Student: The target is a DUF5615 domain-containing protein from Acidobacteriota.

Target sequence: MKIRFQADADLNQRIVRAVRRGQPAIDFQTADEAQIRTLNDPEVLATAAAEARIVVTHDRTTMPVHFATFIGRQNSPGVFVLSQFLPLKLATGELIMIWEASEAEEWTNILQFLPL

Starting nanobody sequence: EVQLQASGGGLVQAGGSLRLSCAASGRTSRGPVMAWFRQAPGKEREFVTAILWSGGTTSYTDSVKGRFTISRDNAKNTVYLEMNSLKPEDTAVYYCATLRTVRAGDAKSIERSYYWGQGTQVTVSS

Folding the sequences together gives this model.
């Protein structure tokens, strides 16, 4: 199946807009659309897993530990961690390339730092 | 490949303490998270605790909070598990593991989500 994305609350909204513009077929849900801005990391992971979405976040400080804990009990579609310093064009291009080149199932229980 | 060497297990009376260690080696030996799991006889492997190498954020399963402490030494590529106030239900083989960051095909099981070390036996007598 094609990857579906969930933006974490801290993800730069320009990335979501640029990905949607660059490949309109990509299903990239915003934090506002999912109503997750007040949720903690475990709750964000649970919400995304319920909709079979890979979480995209800038959080490299707590999300990796919460992800490890989460997948000890249940499956996750995965997490992509983007550096907040990665230029918008590179972040956008990386997400589109991964979407085009892979299937959602390949990322189950994987936390991946981007770029690849 | 990653190689994880867990040690420090043993036999201890209830209320006692043990300290486990897990040394990581290899150029890809460290994912972002190092974890301890345990497996009691006849039971599934269960998550115990994890620590982030960068910054040291930790998480614990409820049954060990306040009794177990995970820590790391980045210079030695080693994590430690200090186990205090041990109970007979803590009896298990303890495994250290590092979270995978490379795709592994269909990784729908916990075994495929981590690189695993050899286990060390902890036995808590009543």
């Amino acid at each position: 199946m094609k990857i579906r994305f969930q933006a974490d609350a801290d993800l730069n909204q320009r990335i979501v807009r640029a990905v949607r513009r660059g490949q309109p077929a990509i299903d990239f849900q915003t934090a506002d659309e999912a109503q997750i801005r007040t949720l903690n990391d475990p709750e964000v992971l649970a919400t995304a897993a319920a909709e079979a979405r890979i979480v995209v976040t800038h959080d490299r400080t707590t999300m990796p530990v919460h992800f490890a804990t989460f997948i000890g009990r249940q499956n996750s579609p995965g997490v992509f961690v983007l550096s907040q310093f990665l230029p918008l064009k590179l972040a956008t291009g990386e997400l589109i390339m991964i979407w085009e080149a892979s299937e959602a199932e390949e990322w189950t229980n994987i936390l991946q730092f981007l770029p690849l | 490949e990653v190689q994880l060497q867990a040690s420090g297990g043993g036999l201890v009376q209830a209320g006692g303490s043990l300290r486990l260690s897990c040394a990581a080696s290899g150029r890809t030996s460290r994912g972002p998270v190092m974890a301890w799991f345990r497996q009691a006889p006849g039971k599934e492997r269960e998550f115990v605790t994890a620590i982030l190498w960068s910054g040291g954020t930790t998480s614990y399963t409820d049954s060990v909070k306040g009794r177990f402490t995970i820590s790391r030494d980045n210079a030695k590529n080693t994590v430690y598990l200090e186990m205090n106030s041990l109970k007979p239900e803590d009896t298990a083989v303890y495994y250290c593991a590092t979270l995978r960051t490379v795709r592994a095909g269909d990784a729908k099981s916990i075994e495929r989500s981590y690189y695993w070390g050899q286990g060390t036996q902890v036995t808590v007598s009543s």

Tutor: All the structures and binding effects we discuss are computed predictions, and none has been measured.

Student: The first trial changes binder Arg103 to Tyr in CDR3. The arginine lies against target Glu106 and Trp107, forming a salt bridge with the glutamate. What happens?

Tutor: Predicted affinity is lower, so the starting design remains the parent, the best design so far. The variant has no reliable pose, but a neutral tyrosine cannot keep the charge pairing, which probably matters.

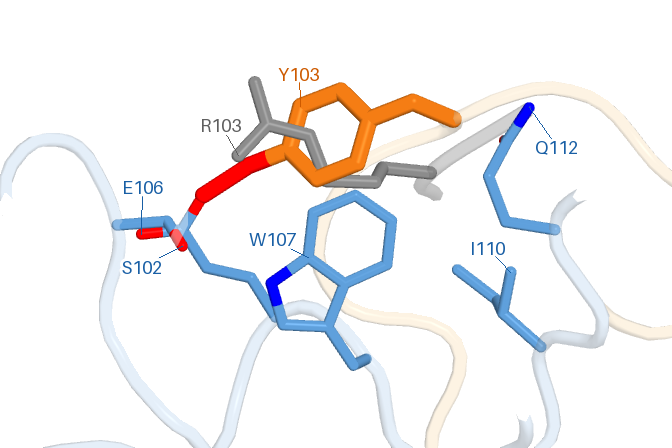
Binder Arg103 to Tyr near target Glu106 and Trp107, with the old side chain gray, the new one orange and target residues blue. Only one of the repeated predictions is pictured each time, with dashes for its possible hydrogen bonds; a bond that most other predictions lack is treated as absent in the text.

Student: What about Tyr114 to Phe in CDR3? The tyrosine touches target Ile71 and hydrogen bonds to the backbone of target Ala68.

Tutor: The modelled interaction gets stronger, and this becomes the parent. Phenylalanine loses the hydrogen bond but rests against both residues. This nonpolar helical patch seems to suit a plain ring, perhaps because burying a hydroxyl costs more than its bond repays.

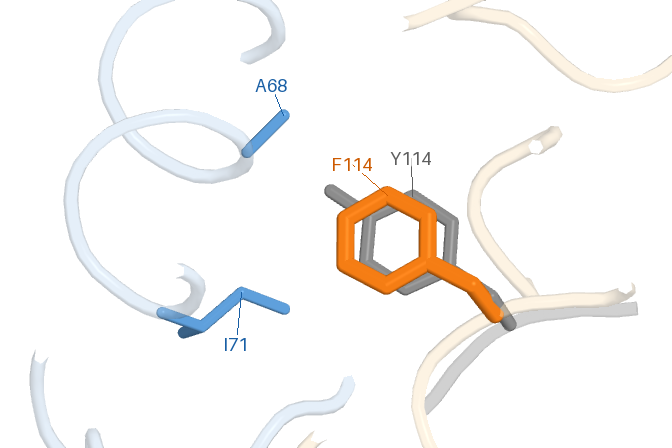
Binder Tyr114 to Phe beside target Ala68 and Ile71.

Student: Next come Pro32 to Phe in CDR1, Thr57 to Ser in CDR2 and Ala107 to Arg in CDR3. On the target, the proline touches Phe113, the threonine meets Thr62 and bonds to the Thr61 backbone, and the alanine's backbone bonds to Asn109.

Tutor: This variant is predicted to bind more weakly and is dropped. Its placement is uncertain, so the contacts cannot tell us which substitution is responsible.

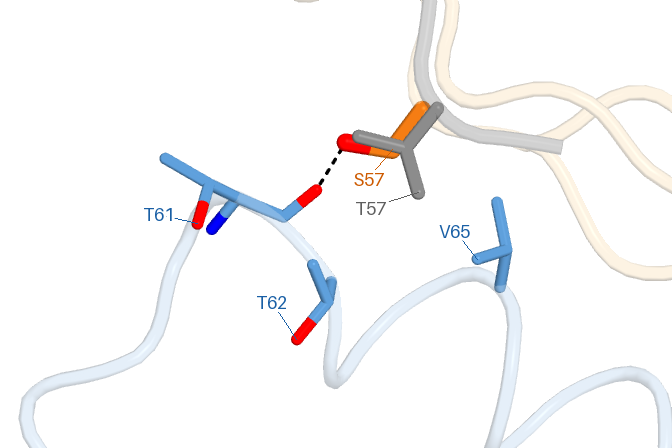
Binder Thr57 to Ser near target Thr61, Thr62 and Val65.

Student: And Arg103 to Val with Ser113 to Ile, both in CDR3? The arginine contacts target Glu106 and Trp107, and the serine hydrogen bonds to target Asn109.

Tutor: The pair is expected to reduce affinity greatly, so the parent stays. No dependable pose emerges. Hydrocarbon side chains can supply neither the salt bridge nor the hydrogen bond, and either loss could contribute.

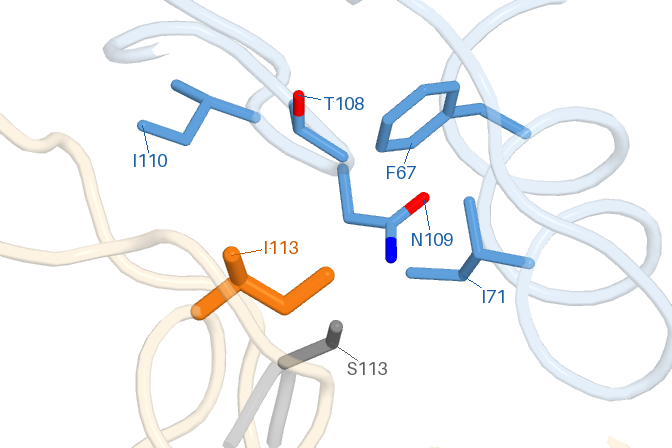
Binder Ser113 to Ile near target Phe67, Ile71 and Asn109.

Student: What does Thr57 to Ser do alone? That threonine touches target Thr62 and bonds to the backbone of target Thr61.

Tutor: Predicted affinity is essentially unchanged, and the parent keeps threonine. Serine preserves the hydrogen bond but loses the Thr62 contact, suggesting that threonine's extra methyl group adds little.

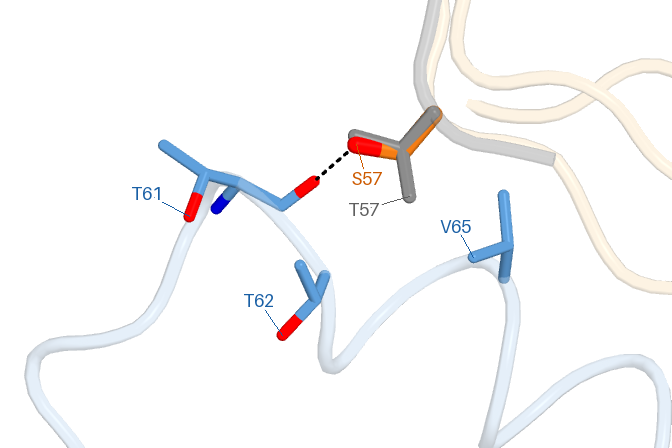
Binder Thr57 to Ser beside target Thr61, Thr62 and Val65.

Student: How about Thr101 to Val in CDR3, where the threonine only grazes target Leu111 and Gln112?

Tutor: The modelled interaction gets much weaker, and the parent stands. The variant cannot be placed reliably, and such faint contacts don't explain so large an effect.

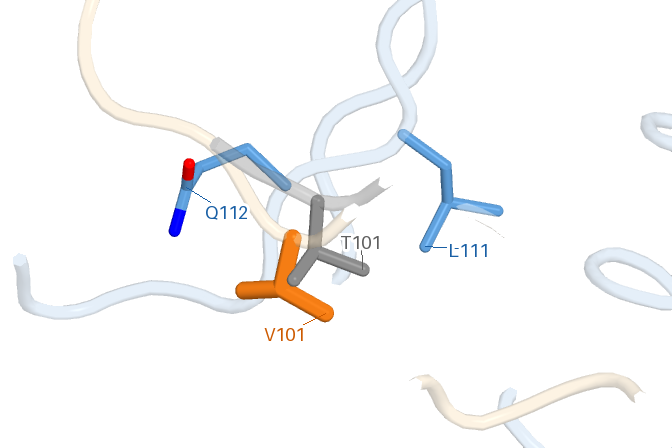
Binder Thr101 to Val near target Leu111 and Gln112.

Student: Now CDR3 takes Val102 to Gly, Ala104 to Ser and Ala107 to Arg. Val102 brushes target Ile110, Ala104 has no consistent contact, and the Ala107 backbone bonds to target Asn109.

Tutor: Predicted affinity is higher, and all three carry forward. The Gly102 backbone now hydrogen bonds to target Gln112, and Ser104 pairs backbone to backbone with target Glu106. Arg107 lies against target Ile110, while the Asn109 bond is gone. Glycine may let the loop's main chain approach more closely, though no substitution can be credited individually.

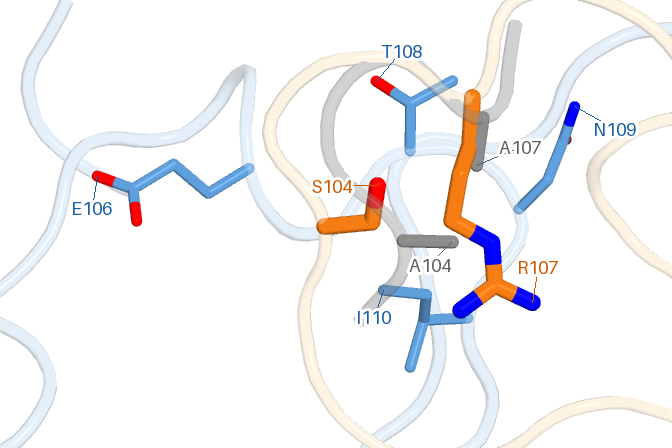
Binder Ala107 to Arg and Ala104 to Ser near target Glu106, Asn109 and Ile110.

Student: On this parent, what about Thr101 to Val with Lys108 to Gln in CDR3? The threonine lightly touches target Leu111, and the lysine just reaches target Asn75.

Tutor: This design is predicted to bind more tightly and becomes the parent. Val101 nestles against target Leu111 and Phe113, and Gln108 against target Ile110. Binder Leu99 also reaches target Leu111, with which Gly102 now makes a backbone-to-backbone hydrogen bond. Binder Arg103 gains contact with target Ile110 as Arg107 loses it.

Valine suits those hydrophobic neighbours, yet alone it sharply lowers predicted affinity in the earlier parent. Its value apparently depends on the surrounding loop, perhaps on Gly102 or Gln108.

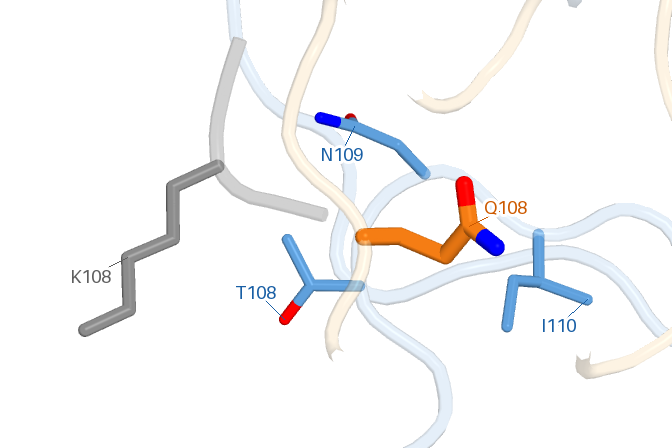
Binder Lys108 to Gln, with the designs superimposed, near target Thr108, Asn109 and Ile110.

Student: Next are Gly102 to Pro, Ile110 to Glu and Phe114 to Lys, all in the binder's CDR3. On the target, the glycine bonds to Leu111, the isoleucine touches Ile71 and Gln74, and the phenylalanine covers Ala68 and Ile71.

Tutor: Predicted affinity is far lower, and none is kept. There is no trustworthy pose to inspect. Proline lacks a backbone NH, and the other substitutions bring charges to a largely nonpolar patch, so each is a plausible cause.

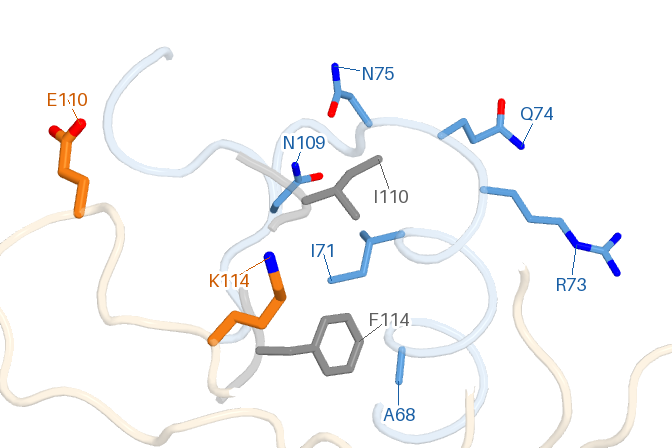
Binder Ile110 to Glu and Phe114 to Lys, overlaid on the parent's pose near target Ala68, Ile71 and Gln74.

Student: And Gly102 to His alone, at the residue whose backbone pairs with target Leu111?

Tutor: It is expected to reduce affinity sharply, so glycine stays. The variant's position is unresolved, but a ring probably has too little room where the backbones meet.

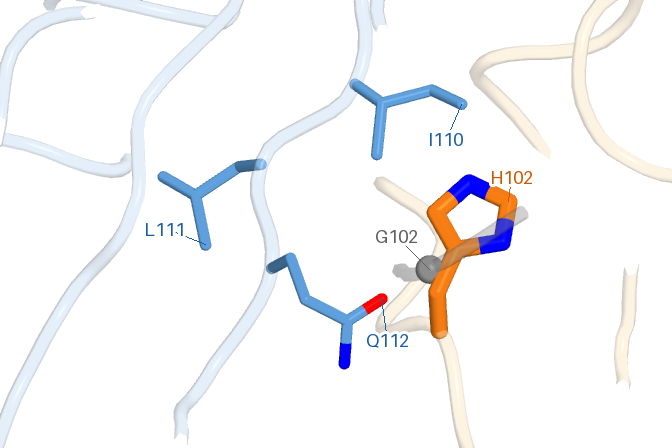
Binder Gly102 to His beside target Ile110, Leu111 and Gln112.

Student: What follows from Gly102 to Gln, Gln108 to His and Phe114 to Glu? In the parent, the glycine bonds to target Leu111, the glutamine touches target Ile110, and the ring meets target Ala68 and Ile71.

Tutor: The modelled interaction gets far weaker, leaving the parent in place. Without a convincing pose, I can only suspect crowding at binder position 102 or a carboxylate against nonpolar surface. The histidine's share is unknown.

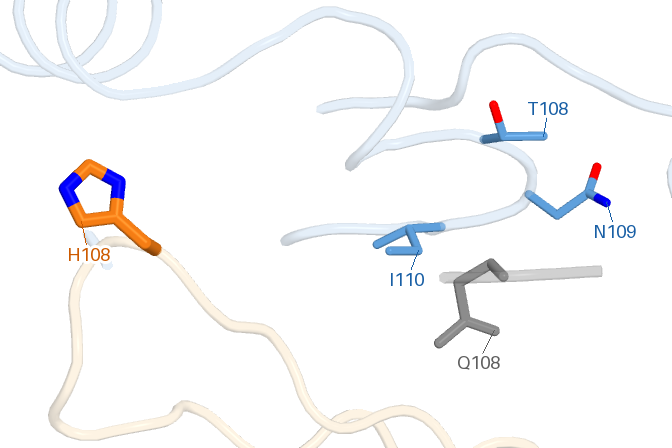
Binder Gln108 to His, overlaid on the parent's pose near target Thr108, Asn109 and Ile110.

Student: How does Leu99 to Gln fare? This CDR3 leucine sits against target Phe67 and Leu111.

Tutor: The variant is predicted to bind much more weakly and is discarded. Glutamine touches target Ala68 instead. Binder Ser113 gains a hydrogen bond to target Asn109, but Gly102 loses its bond to target Leu111, and Arg103 and Gln108 both leave target Ile110. The leucine seems to be a hydrophobic anchor that positions the rest of the loop.

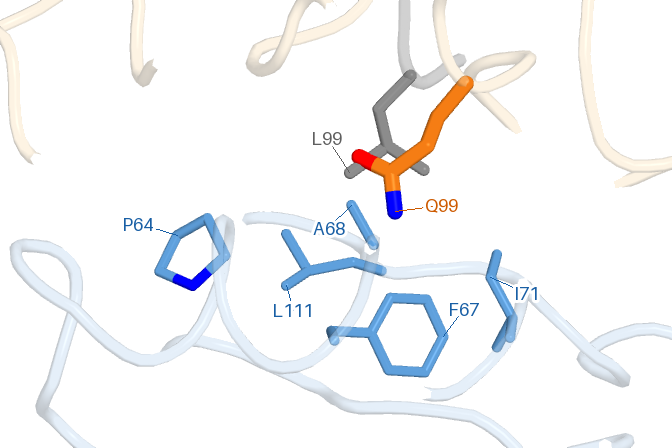
Binder Leu99 to Gln among target Phe67, Ala68 and Leu111.

Student: Then come Val101 to Trp, Gly102 to Tyr and Arg103 to Tyr. On the target, the valine touches Leu111 and Phe113, the glycine bonds to Leu111, and the arginine contacts Glu106, Trp107 and Ile110.

Tutor: Predicted affinity is much lower, so the parent is unchanged. No clear binding arrangement appears. Consecutive aromatic residues may overfill this stretch, and the charge needed for the salt bridge is gone.

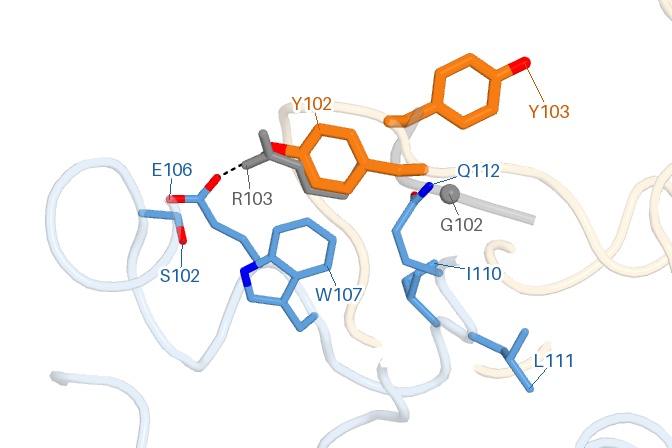
Binder Arg103 to Tyr and Gly102 to Tyr near target Glu106, Trp107, Ile110 and Leu111.

Student: What about binder Pro32 to Leu, Leu99 to Lys and Ile110 to Asn? The proline touches target Phe113, the leucine target Phe67 and Leu111, and the isoleucine target Ile71 and Gln74.

Tutor: Together they are expected to reduce affinity greatly, and none carries forward. The pose is uncertain. Burying lysine at position 99 is a likely cost, consistent with the glutamine result, though the other substitutions may contribute.

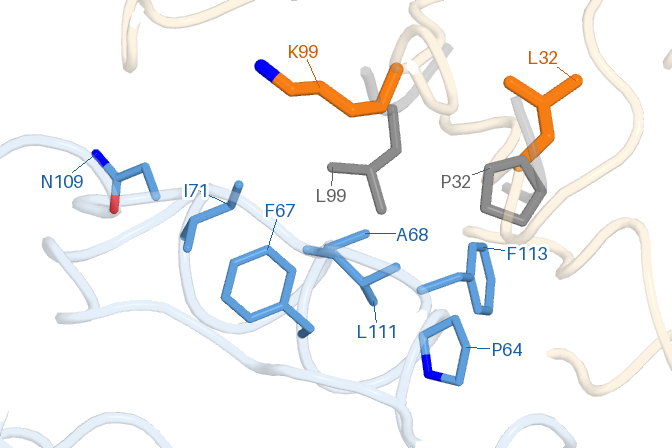
Binder Leu99 to Lys and Pro32 to Leu, overlaid on the parent's pose near target Phe67, Leu111 and Phe113.

Student: Now take Ser29 to Asp and Arg30 to Ser in CDR1, with Ile110 to Val in CDR3. The first two have no lasting target contact, while the isoleucine meets target Ile71 and Gln74.

Tutor: The modelled interaction gets stronger, making this the parent. Asp29 and Ser30 still make no lasting contact, and Val110 only skims target Ile71 and Asn109. The contacts don't explain the gain, although the binder's shift toward negative charge might play a part.

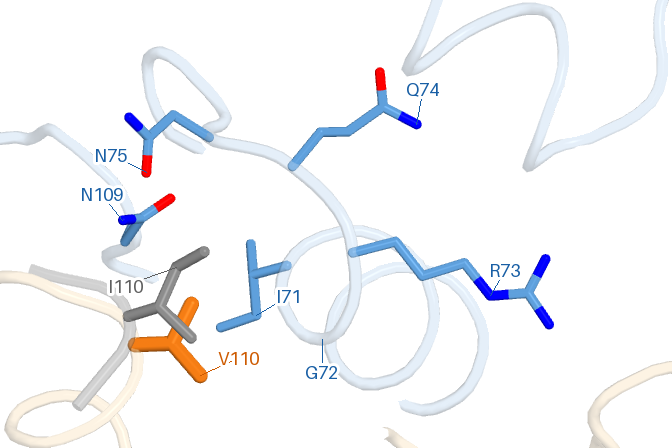
Binder Ile110 to Val near target Ile71, Gln74 and Asn109.

Student: And Ser59 to Arg in CDR2, with Val101 to Thr and Ser109 to Leu in CDR3? Ser59 hydrogen bonds to target Thr69, Val101 touches target Leu111 and Phe113, and Ser109 grazes target Asn109.

Tutor: This design is predicted to bind far more weakly, so the parent holds. It has no credible pose. Arginine may be too long to replace serine against the helix, and threonine puts a hydroxyl among hydrophobic residues, but the effects cannot be separated.

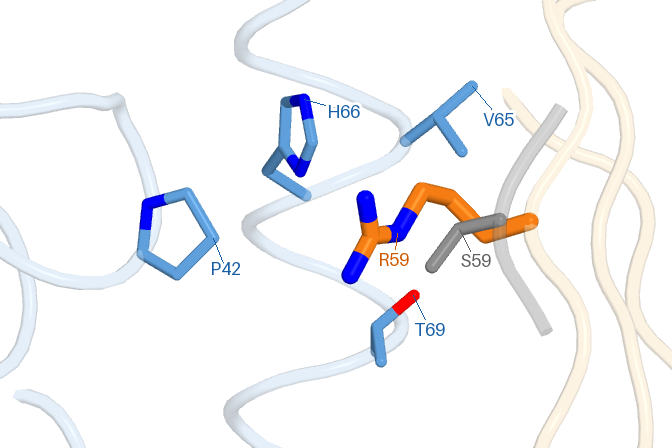
Binder Ser59 to Arg near target Val65, His66 and Thr69.

Student: What about Gly102 to Ser with Gln108 to Leu? In this parent their backbones hydrogen bond to target Leu111 and Asn109, respectively.

Tutor: Predicted affinity is far lower, and both are dropped. Leu108 keeps the Asn109 bond and touches target Ile110. Binder Ser102 loses the Leu111 bond and merely brushes target Ile110 and Gln112. That points toward the serine without isolating it: even a small side chain may disturb the backbone pairing.

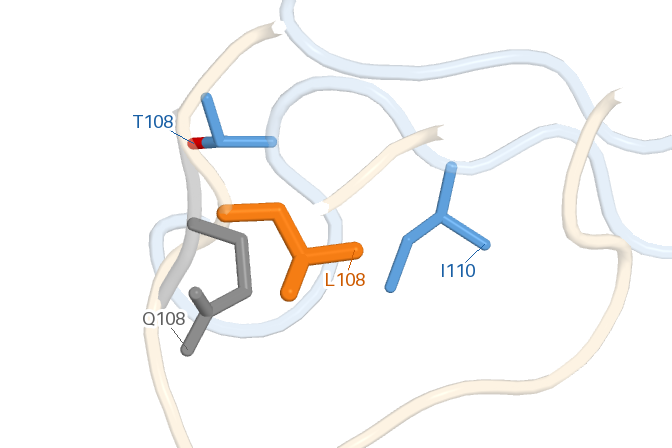
Binder Gln108 to Leu beside target Thr108 and Ile110.

Student: How about Ala50 to Ile in CDR2 with Ser113 to Thr in CDR3? The alanine just touches target Val65, and the serine bonds to the backbone of target Asn109.

Tutor: The modelled interaction gets much weaker, and the parent is retained. The variant's geometry is too uncertain to read. Both substitutions add branching next to the backbone, so crowding at either site is possible.

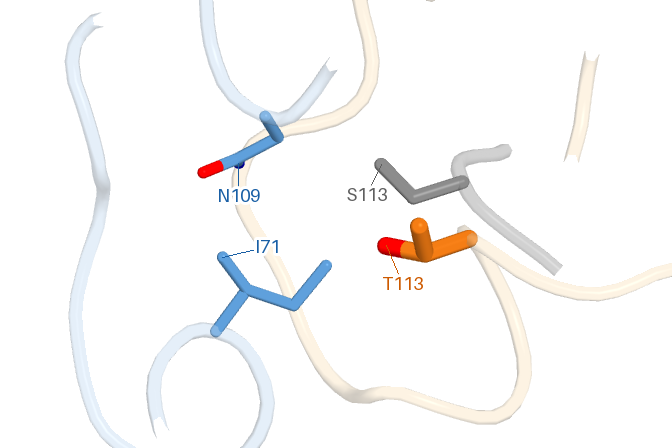
Binder Ser113 to Thr near target Ile71 and Asn109.

Student: Which design is best overall?

Tutor: The one combining Ser29 to Asp, Arg30 to Ser, Thr101 to Val, Val102 to Gly, Ala104 to Ser, Ala107 to Arg, Lys108 to Gln, Ile110 to Val and Tyr114 to Phe. It is predicted to bind far more tightly than the start, with moderate confidence in the modelled interface.

Final sequence: EVQLQASGGGLVQAGGSLRLSCAASGRTDSGPVMAWFRQAPGKEREFVTAILWSGGTTSYTDSVKGRFTISRDNAKNTVYLEMNSLKPEDTAVYYCATLRVGRSGDRQSVERSFYWGQGTQVTVSS

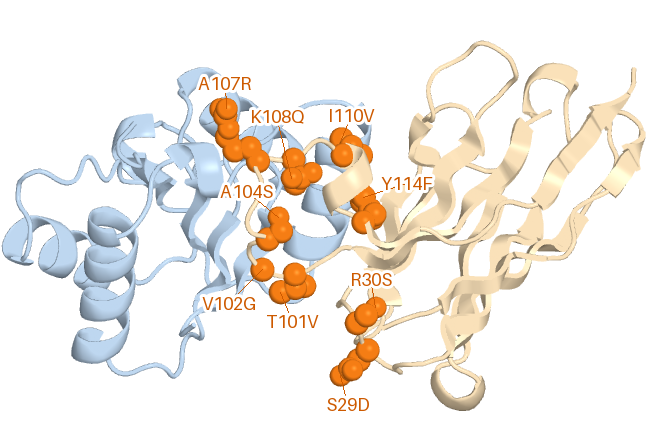
The whole final complex, with the target pale blue, the binder pale orange and side chains that differ from the start as orange spheres.

Student: So what does this target want from a binder?

Tutor: The predictions favor hydrophobic CDR3 side chains against the target's helix and strand: Leu99 on target Phe67 and Leu111, Phe114 on target Ala68 and Ile71, and, given a suitable surrounding loop, Val101 on target Leu111 and Phe113. They also favor glycine at binder position 102 for backbone pairing with the strand, and arginine at 103 for the salt bridge to target Glu106.

Around these, binder Pro32 meets target Phe113, while binder Val33, Phe37, Phe47 and Leu52, all untested, lie along the helix. Small hydroxyl-bearing residues at binder positions 57, 59 and 113 bond to target Thr61, Thr69 and Asn109, respectively.

The predictions argue against a side chain at binder position 102, a polar residue at 99 and loss of the arginine at 103. More tentatively, because those substitutions come only in combinations, they disfavor charge at 114 and extra bulk at 50, 59 or 113.